The target is Bromodomain-containing protein 8-like, from Eutheria.

Target sequence: MIRFSSLFLKPVSERQAPGYKDVVKRPMDLTSLKRNLSKGRIRTVAQFQRDLMLMFQNAVMYNDSDHQVYRMAVEMQREVLEQIQVLSIWLDERRVLNSLE

Starting minibinder sequence: SDEEILREIDRLYREFQRIQRRILEAIRNRGSIEVLERLGEEAERVAQEIARLMERSPSYSPKDIFLFAAMSGVTLMVVEYVIQILEEDERRRQ

Modelled complex:
């Protein structure tokens, strides 16, 4: 079940983000990721984590703003990495617990 | 004024960070689907308000809004993925 609306993200157009395709070689957006998740197209946890990181890194690479934006991007990157780490630990613990039951 | 908008965005961002920490703690402690759903909805609501205020501020560009949406989207996708797995687990036990 898809529970949360995707308020902000569709595949990025050249009009919305000039030069995006010149910088971003592997596009990934939230709408596509949600669709793939709900349809079961994400076959492994590693693939899901990689796609999340790719989506975020694409946003960071495209953003060429001043120092204020770079500090915000660094902080957000740290938060994204922490969330992925927690997910990874949770999945590993679940796998172990399921093997004992 | 823009200063007021920026202060409100800062306040809401700190609230969003608190919700993120609650989500992570709920995941670590094997929280229920109900708890994760509530936290995810709260996070989405706060993120939507931040984005709305960013759109009204000359201090934030469309690129800044896009970056925030990507970061907040990671949080929501993590919650959704965990809930989906937990729901599958419940179905298998039936």
């Amino acid at each position: 079940m898809i529970r949360f609306s995707s308020l902000f993200l569709k595949p990025v157009s050249e009009r919305q983000a000039p030069g995006y395709k010149d910088v971003v070689k592997r596009p990934m957006d939230l709408t596509s990721l949600k669709r793939n998740l709900s349809k079961g197209r994400i076959r492994t946890v590693a693939q899901f984590q990689r796609d999340l990181m790719l989506m975020f890194q694409n946003a960071v690479m495209y953003n060429d703003s001043d120092h204020q934006v770079y500090r915000m991007a660094v902080e957000m990157q740290r938060e994204v990495l922490e969330q992925i780490q927690v997910l990874s630990i949770w999945l590993d613990e679940r796998r172990v617990l399921n093997s004992l039951e | 004024s823009d200063e007021e908008i920026l202060r409100e965005i800062d306040r809401l961002y700190r609230e969003f960070q608190r919700i993120q920490r609650r989500i992570l703690e709920a995941i670590r402690n094997r929280g229920s689907i109900e708890v994760l759903e509530r936290l995810g909805e709260e996070a989405e609501r706060v993120a939507q308000e931040i984005a709305r205020l960013m759109e009204r501020s000359p201090s934030y560009s469309p690129k800044d809004i896009f970056l925030f949406a990507a970061m907040s989207g990671v949080t929501l996708m993590v919650v959704e993925y965990v809930i989906q797995i937990l729901e599958e687990d419940e179905r298998r036990r039936q």

Nothing here is measured: the structures and the effects on binding are all computed predictions.

Does Q48E weaken or strengthen the binder's grip? Gln48, on the binder's second helix, hydrogen-bonds to target Ser5 and rests against Leu7. The predicted grip is essentially unchanged. Glutamate stays beside Ser5 but gives up the hydrogen bond and the leucine contact, which suggests that neither is critical. The starting design remains the template, the best design so far, on which the next candidate is built.

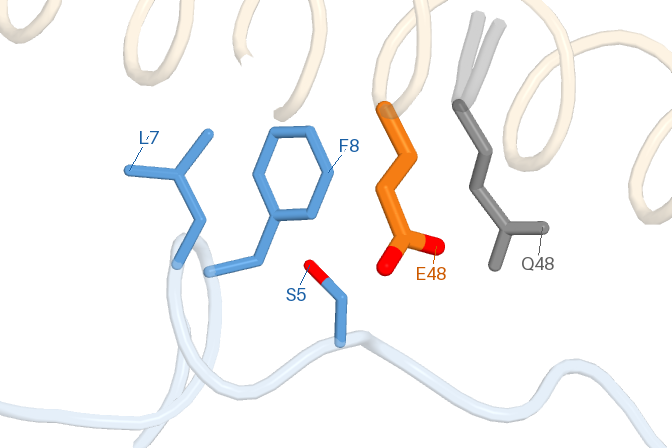
Q48E is shown with the old side chain in gray, the new one in orange, and target Ser5, Leu7 and Phe8 in blue. Each close-up shows one of several predicted models, with close polar atoms joined by dashes; only those that persist from model to model count as bonds in the text.

Which direction does binding move with F66Y and M77R together? Both sit on the binder's third helix, where Phe66 touches target Val12 and Ala59, and Met77 lies against target Leu30, Leu33, Lys34 and Phe48. Predicted binding stays flat, so neither is kept. Tyrosine adds target Phe8 and a hydrogen bond to Tyr20, while arginine loses Phe48. A gain may be offsetting a loss, but the pair does not separate them.

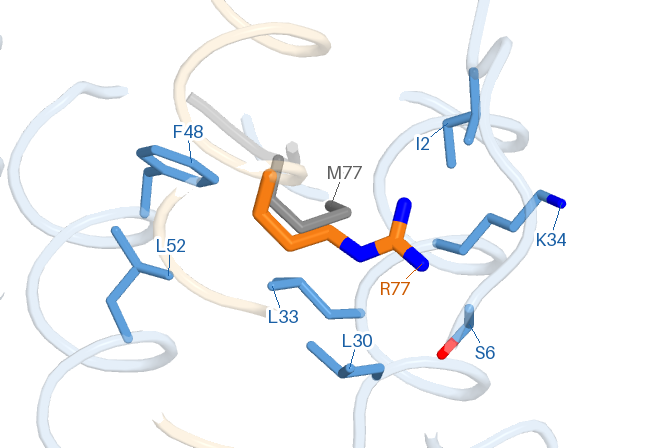
M77R is shown among target Leu30, Leu33, Lys34 and Phe48.

Is there any binding benefit from K63L? Early in the third helix, Lys63 touches target Tyr62 and Asn63, bonds to Asn63 through its backbone, and forms a salt bridge with target Asp64. The prediction shows no benefit and no harm, and the template stands. Leucine drops both polar links but reaches target Ala59, perhaps an even trade for nonpolar contact.

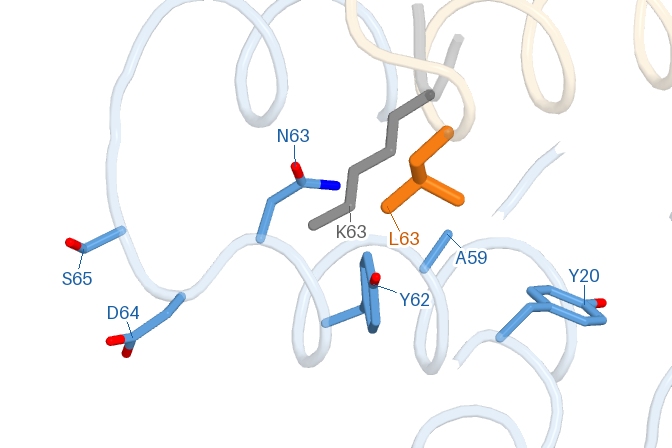
K63L appears beside target Ala59, Tyr62, Asn63 and Asp64.

Do L24I and V78I loosen or tighten the hold? Leu24, on the first helix, meets target Glu82, Gln83 and Val86, while Val78, on the third, only grazes target Leu52. The modelled hold is about the same, and the pair is set aside. Ile24 keeps the same neighbors, and Ile78 settles against target Leu52, Gln83 and Ile84. The contacts do not explain why this extra packing earns nothing.

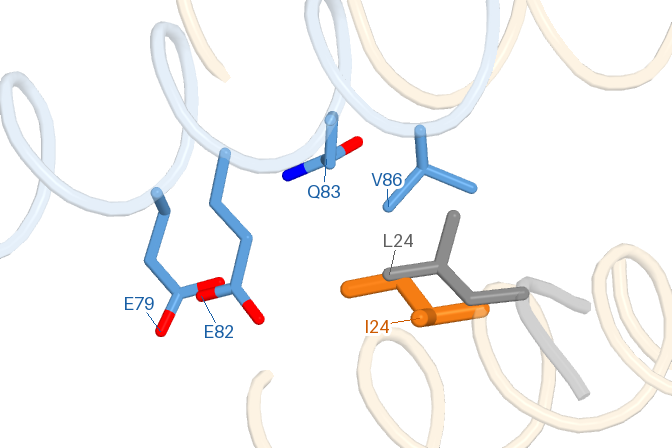
L24I is shown with target Glu79, Glu82, Gln83 and Val86.

Where does binding go with M77L and D89E? Met77 occupies the target patch of Leu30, Leu33, Lys34 and Phe48, and Asp89, late in the third helix, pairs with target Arg94. In the prediction it goes nowhere, leaving the template as it is. Leucine exchanges Phe48 for target Leu52, and glutamate preserves the salt bridge. Each substitution conserves the original chemistry, which probably accounts for the tolerance.

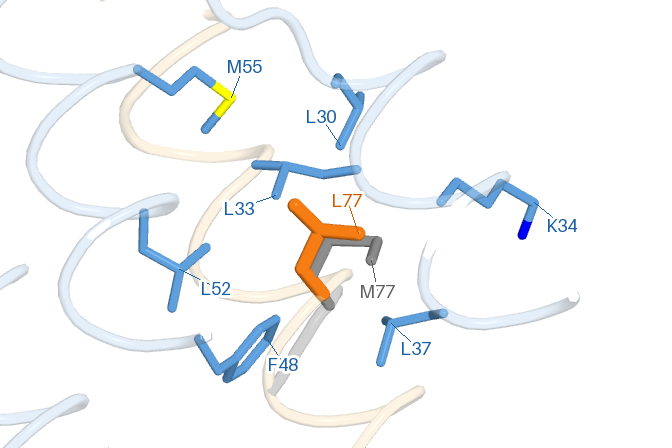
M77L sits among target Leu30, Leu33, Lys34, Phe48 and Leu52.

Is anything gained from M54Q with F66N? Met54, on the second helix, has no lasting contact with the target, whereas the Phe66 ring leans on target Val12 and Ala59. Yes, there is a predicted benefit, and this candidate becomes the template.

Gln54 still makes no steady contact, and Asn66 only brushes the ring's former partners. Elsewhere, binder Tyr13 gains a hydrogen bond to target Glu79, and binder Gln20 and Gln48 meet target Gln83 and Phe8, respectively. Removing a bulky ring may let the helices settle differently, but neither substitution can take the credit alone.

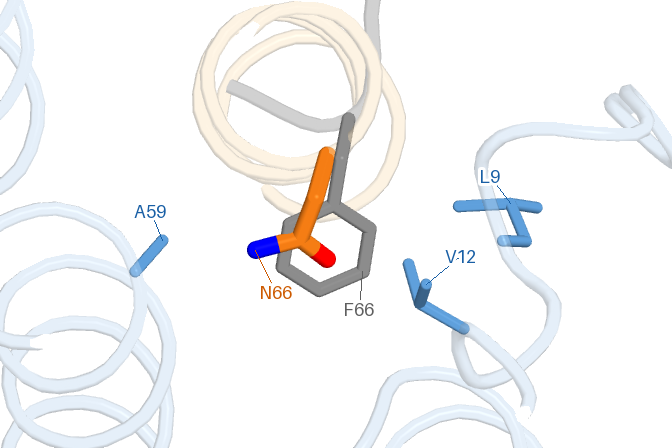
F66N is shown near target Leu9, Val12 and Ala59.

Does V74G make the grip weaker or stronger? Val74 sits midway along the third helix, touching target Val80. The computed grip is stronger, and Gly74 joins the template.

Glycine has no side chain and makes only glancing contact with target Leu30, Leu52, Met55 and Phe56. On the binder's first helix, Tyr13 trades its hydrogen bond to target Glu79 for bonds to Glu75 and the Met72 backbone, and binder Phe16 reaches target Met76. Glycine usually costs a helix some stability, so a plausible reading is that relief of crowding outweighs that cost.

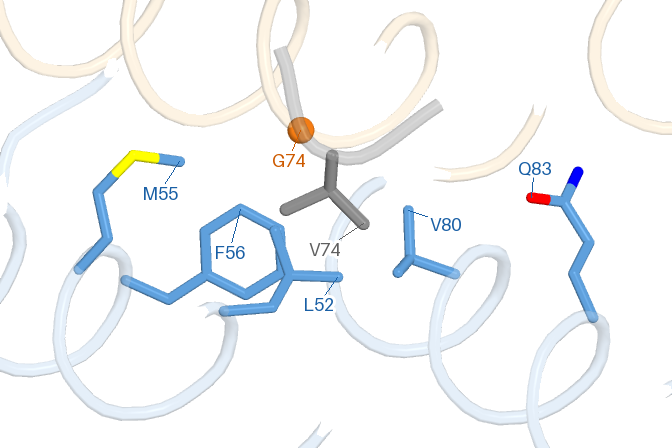
V74G appears with target Leu52, Met55, Phe56 and Val80.

Which way does binding move with G74F? Gly74 leaves the binder's backbone just skimming target Leu30, Leu52, Met55 and Phe56. Predicted binding moves downward, so glycine stays.

The ring reaches target Phe48, Leu52, Val80, Gln83 and Ile84, but the binder shifts, and its Tyr13 and Phe16 lose the interactions they gained with glycine. With glycine ahead of both valine and phenylalanine, bulk here seems to interfere with how the rest of the binder sits, however well it packs locally.

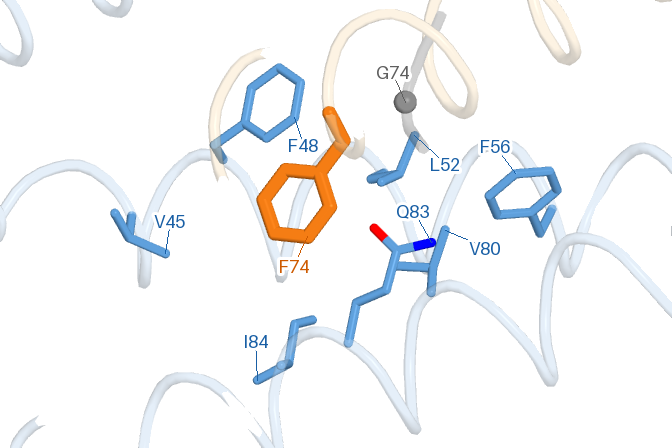
G74F is shown among target Phe48, Leu52, Val80, Gln83 and Ile84.

Does Q17Y bring any benefit? Gln17, on the first helix, hydrogen-bonds to target Glu75. Neither benefit nor harm is predicted, and glutamine is retained. Tyrosine lies along target Glu75 and Glu79 and bonds to the latter, while binder Tyr13 loses its bond to the target's Met72 backbone. Either side chain can donate a hydrogen bond, which may be what suits this acidic patch.

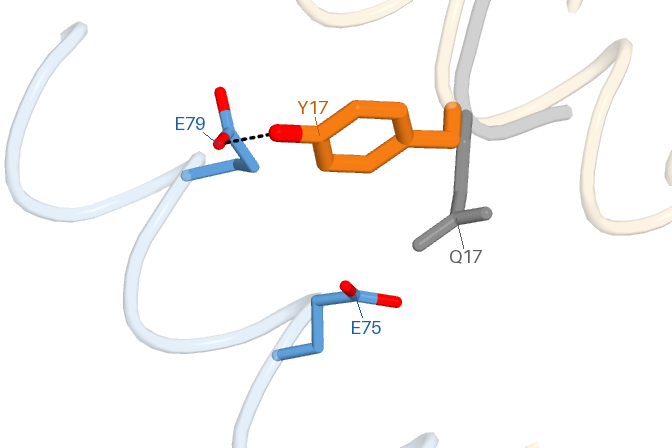
Q17Y is shown beside target Glu75 and Glu79.

Do E44Y and I85M weaken or strengthen the interaction? On the second helix, Glu44 touches target Phe4 and Ser5 and bonds to the Ser5 backbone; on the third, Ile85 meets target Leu87 and Leu91. Its predicted strength is essentially unchanged, and neither is carried forward. Tyrosine swaps Ser5 for target Phe8, while methionine extends to target Trp90 and Arg94. The added packing may simply balance the lost hydrogen bond.

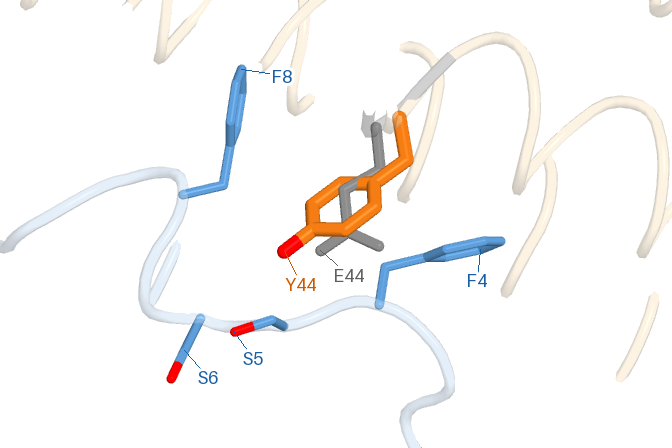
E44Y appears with target Phe4, Ser5, Ser6 and Phe8.

In which direction does D89N take binding? Asp89 lies against target Arg94 in a salt bridge. Computed binding stays level, and the template keeps aspartate. The uncharged asparagine hydrogen-bonds to the same arginine, so a polar partner appears sufficient at this end of the helix.

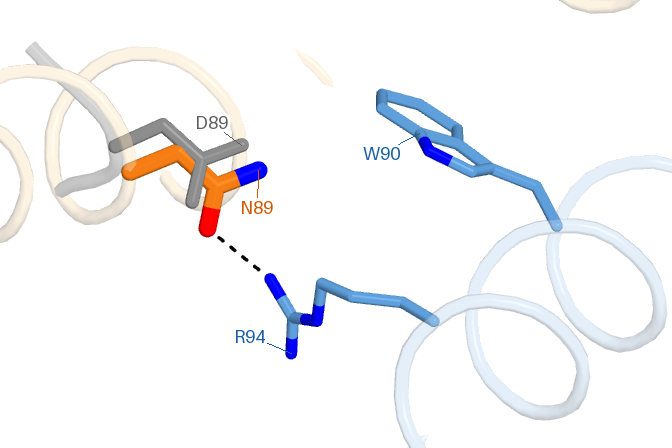
D89N is shown near target Trp90 and Arg94.

Is there an advantage to L67Y? Leu67, on the third helix, nestles among target Ala59, Val60, Asn63, Val69 and Ala73. No advantage is predicted, nor any penalty, and leucine stays. Tyrosine loses Val60 and Ala73, and binder Lys63 loses its backbone bond to Asn63. The remaining contacts may be enough to compensate.

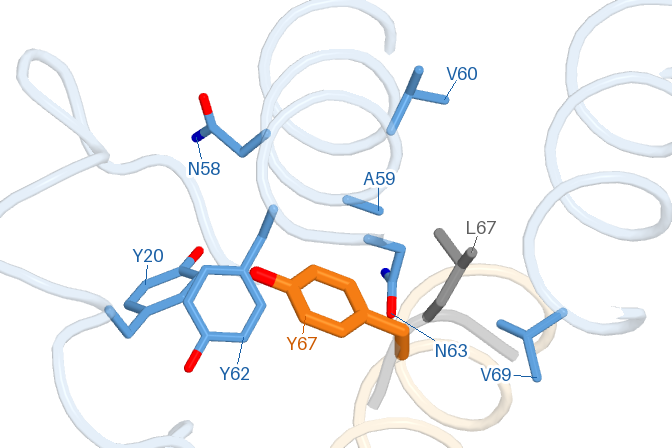
L67Y sits among target Ala59, Val60, Asn63 and Val69.

Does A70T loosen or tighten the grip? Ala70, a turn before Gly74 on the third helix, only just reaches target Met55, Phe56 and Ala59. It tightens the predicted grip, and Thr70 enters the template.

Threonine makes firmer contact with Met55 and Ala59, and neighboring binder Met71 picks up target Gln77. The slightly larger side chain probably fills space that alanine leaves open. Positions only a turn apart can thus have different size preferences.

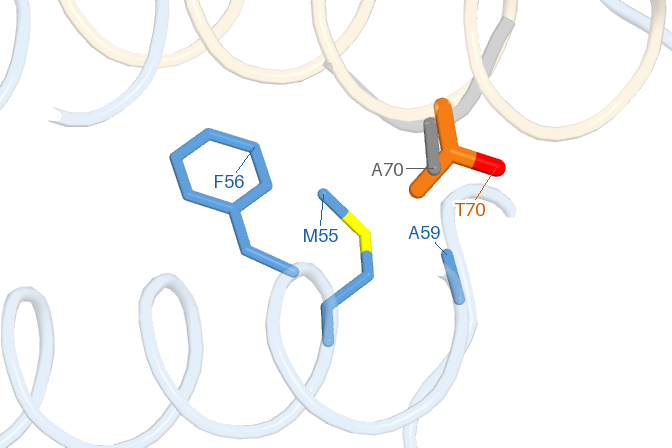
A70T is shown with target Met55, Phe56 and Ala59.

Which way does D64M send binding? Near the start of the third helix, binder Asp64 hydrogen-bonds to target Ser65 and touches His67 and Val69. Modelled binding goes down, and the candidate is dropped. Methionine keeps His67 and Val69 but loses the serine bond, and the backbone bond from binder Lys63 to target Asn63 goes too. A short polar side chain likely helps hold this target loop in position.

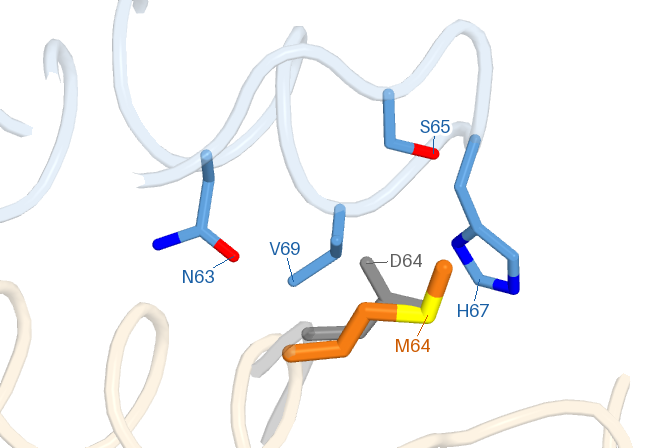
D64M appears beside target Asn63, Ser65, His67 and Val69.

Does binding profit from L36F? Leu36, on the second helix, has no consistent contact with the target. The prediction is neutral, so the template is unchanged. Phenylalanine reaches target Trp90, but binder Glu80 loses its salt bridge to target Arg3, and binder Ile85 leaves target Leu87. These changes may cancel out.

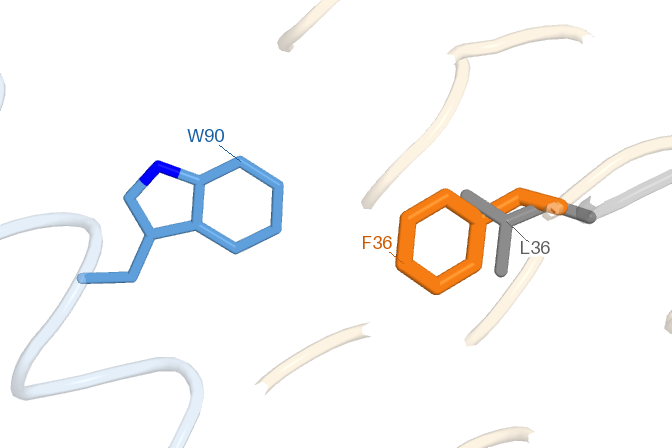
L36F is shown with target Trp90.

Is the hold weaker or stronger with V82I? Val82, on the third helix, rests against target Leu87 and Trp90. Neither: the expected hold is much the same, and valine remains. Isoleucine keeps only Leu87, while binder Thr75 gains target Met76 and Val80. The extra carbon seems to redistribute packing without improving it.

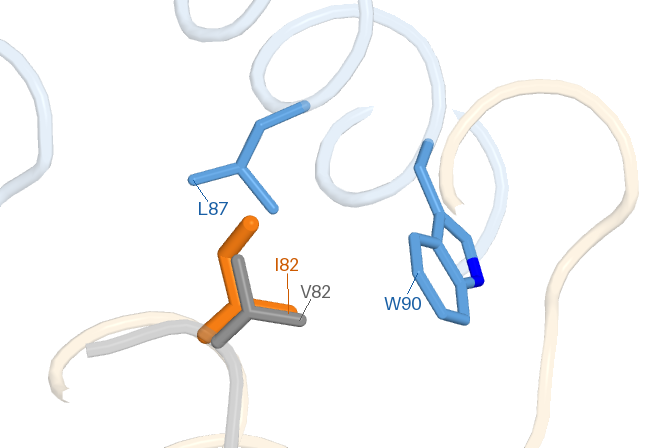
V82I appears next to target Leu87 and Trp90.

Where does binding move with D89E on its own? Asp89 still forms its salt bridge with target Arg94. Predicted binding stays flat, and the substitution is not adopted. Glutamate keeps the bridge and also lies against the arginine. Aspartate, asparagine and glutamate all fare alike, perhaps because the flexible arginine adjusts to each.

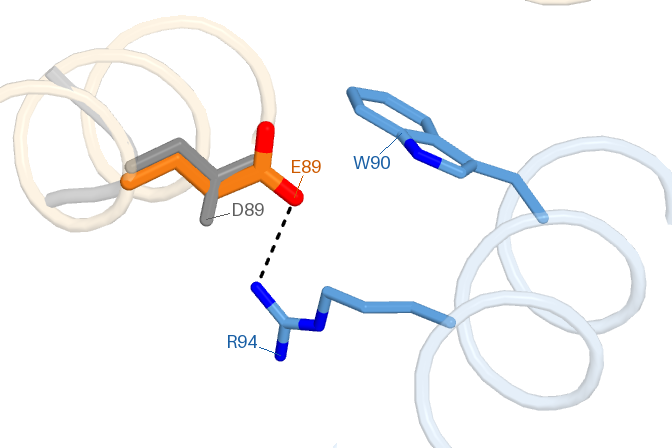
D89E is shown beside target Trp90 and Arg94.

Does any benefit come from L86S? Leu86, late in the third helix, touches target Trp90. No benefit or harm is computed, and the template keeps leucine. Serine hardly reaches the tryptophan, which suggests that this contact is dispensable, possibly because binder Ile27 and Val82 also meet the ring.

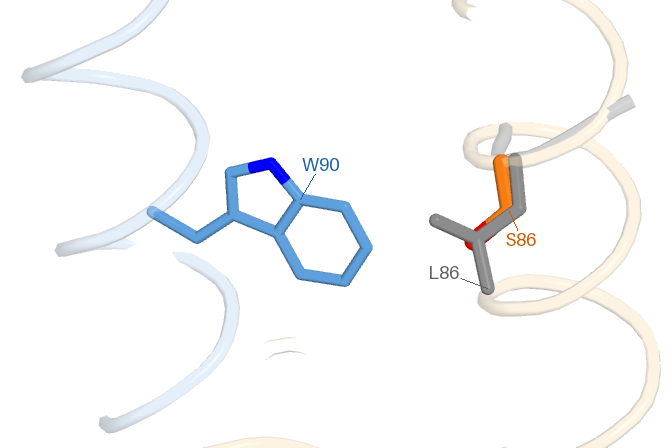
L86S is shown near target Trp90.

The best design overall is the template carrying M54Q, F66N, A70T and V74G. It is predicted to bind far better than the starting design, with a confidently modelled interface.

Final sequence: SDEEILREIDRLYREFQRIQRRILEAIRNRGSIEVLERLGEEAERVAQEIARLQERSPSYSPKDINLFATMSGGTLMVVEYVIQILEEDERRRQ

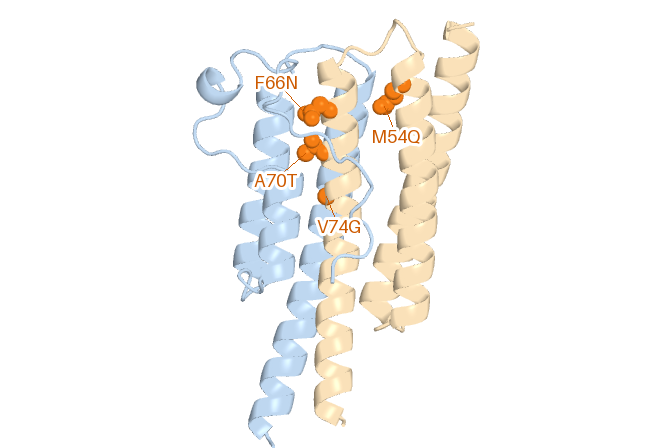
The whole final complex is shown with the target in pale blue, the binder in pale orange, and the side chains that differ from the start as orange spheres.

So what does this target want? The predictions favor a binder that lays a largely nonpolar third helix along it. Binder Leu67 and Met71 cover the region around target Phe56, Ala59 and Ala73, binder Met77 and Tyr81 meet target Leu37 and Phe48, and binder Val82 and Ile85 meet target Leu87. The first helix adds Tyr13 and Phe16 against target Met76, with hydrogen-bond donors at binder positions 13 and 17 facing target Glu75. Acidic binder residues Glu37, Glu80 and Glu87 pair with target Arg3. Many of these roles are read from the modelled structure and are not tested by substitution.

The clearest predicted preferences lie in the first half of the third helix: glycine at position 74, the modest bulk of threonine at 70, and a short hydrogen-bond acceptor such as aspartate at 64. Asparagine at 66 and glutamine at 54 are favored as a pair. Binder positions 17, 48, 63, 86 and 89 tolerate the alternatives tried. The predictions argue against a large side chain at 74, against trading the polar link at 64 for a greasy one, and against assuming that extra local contact improves the fit of the whole binder.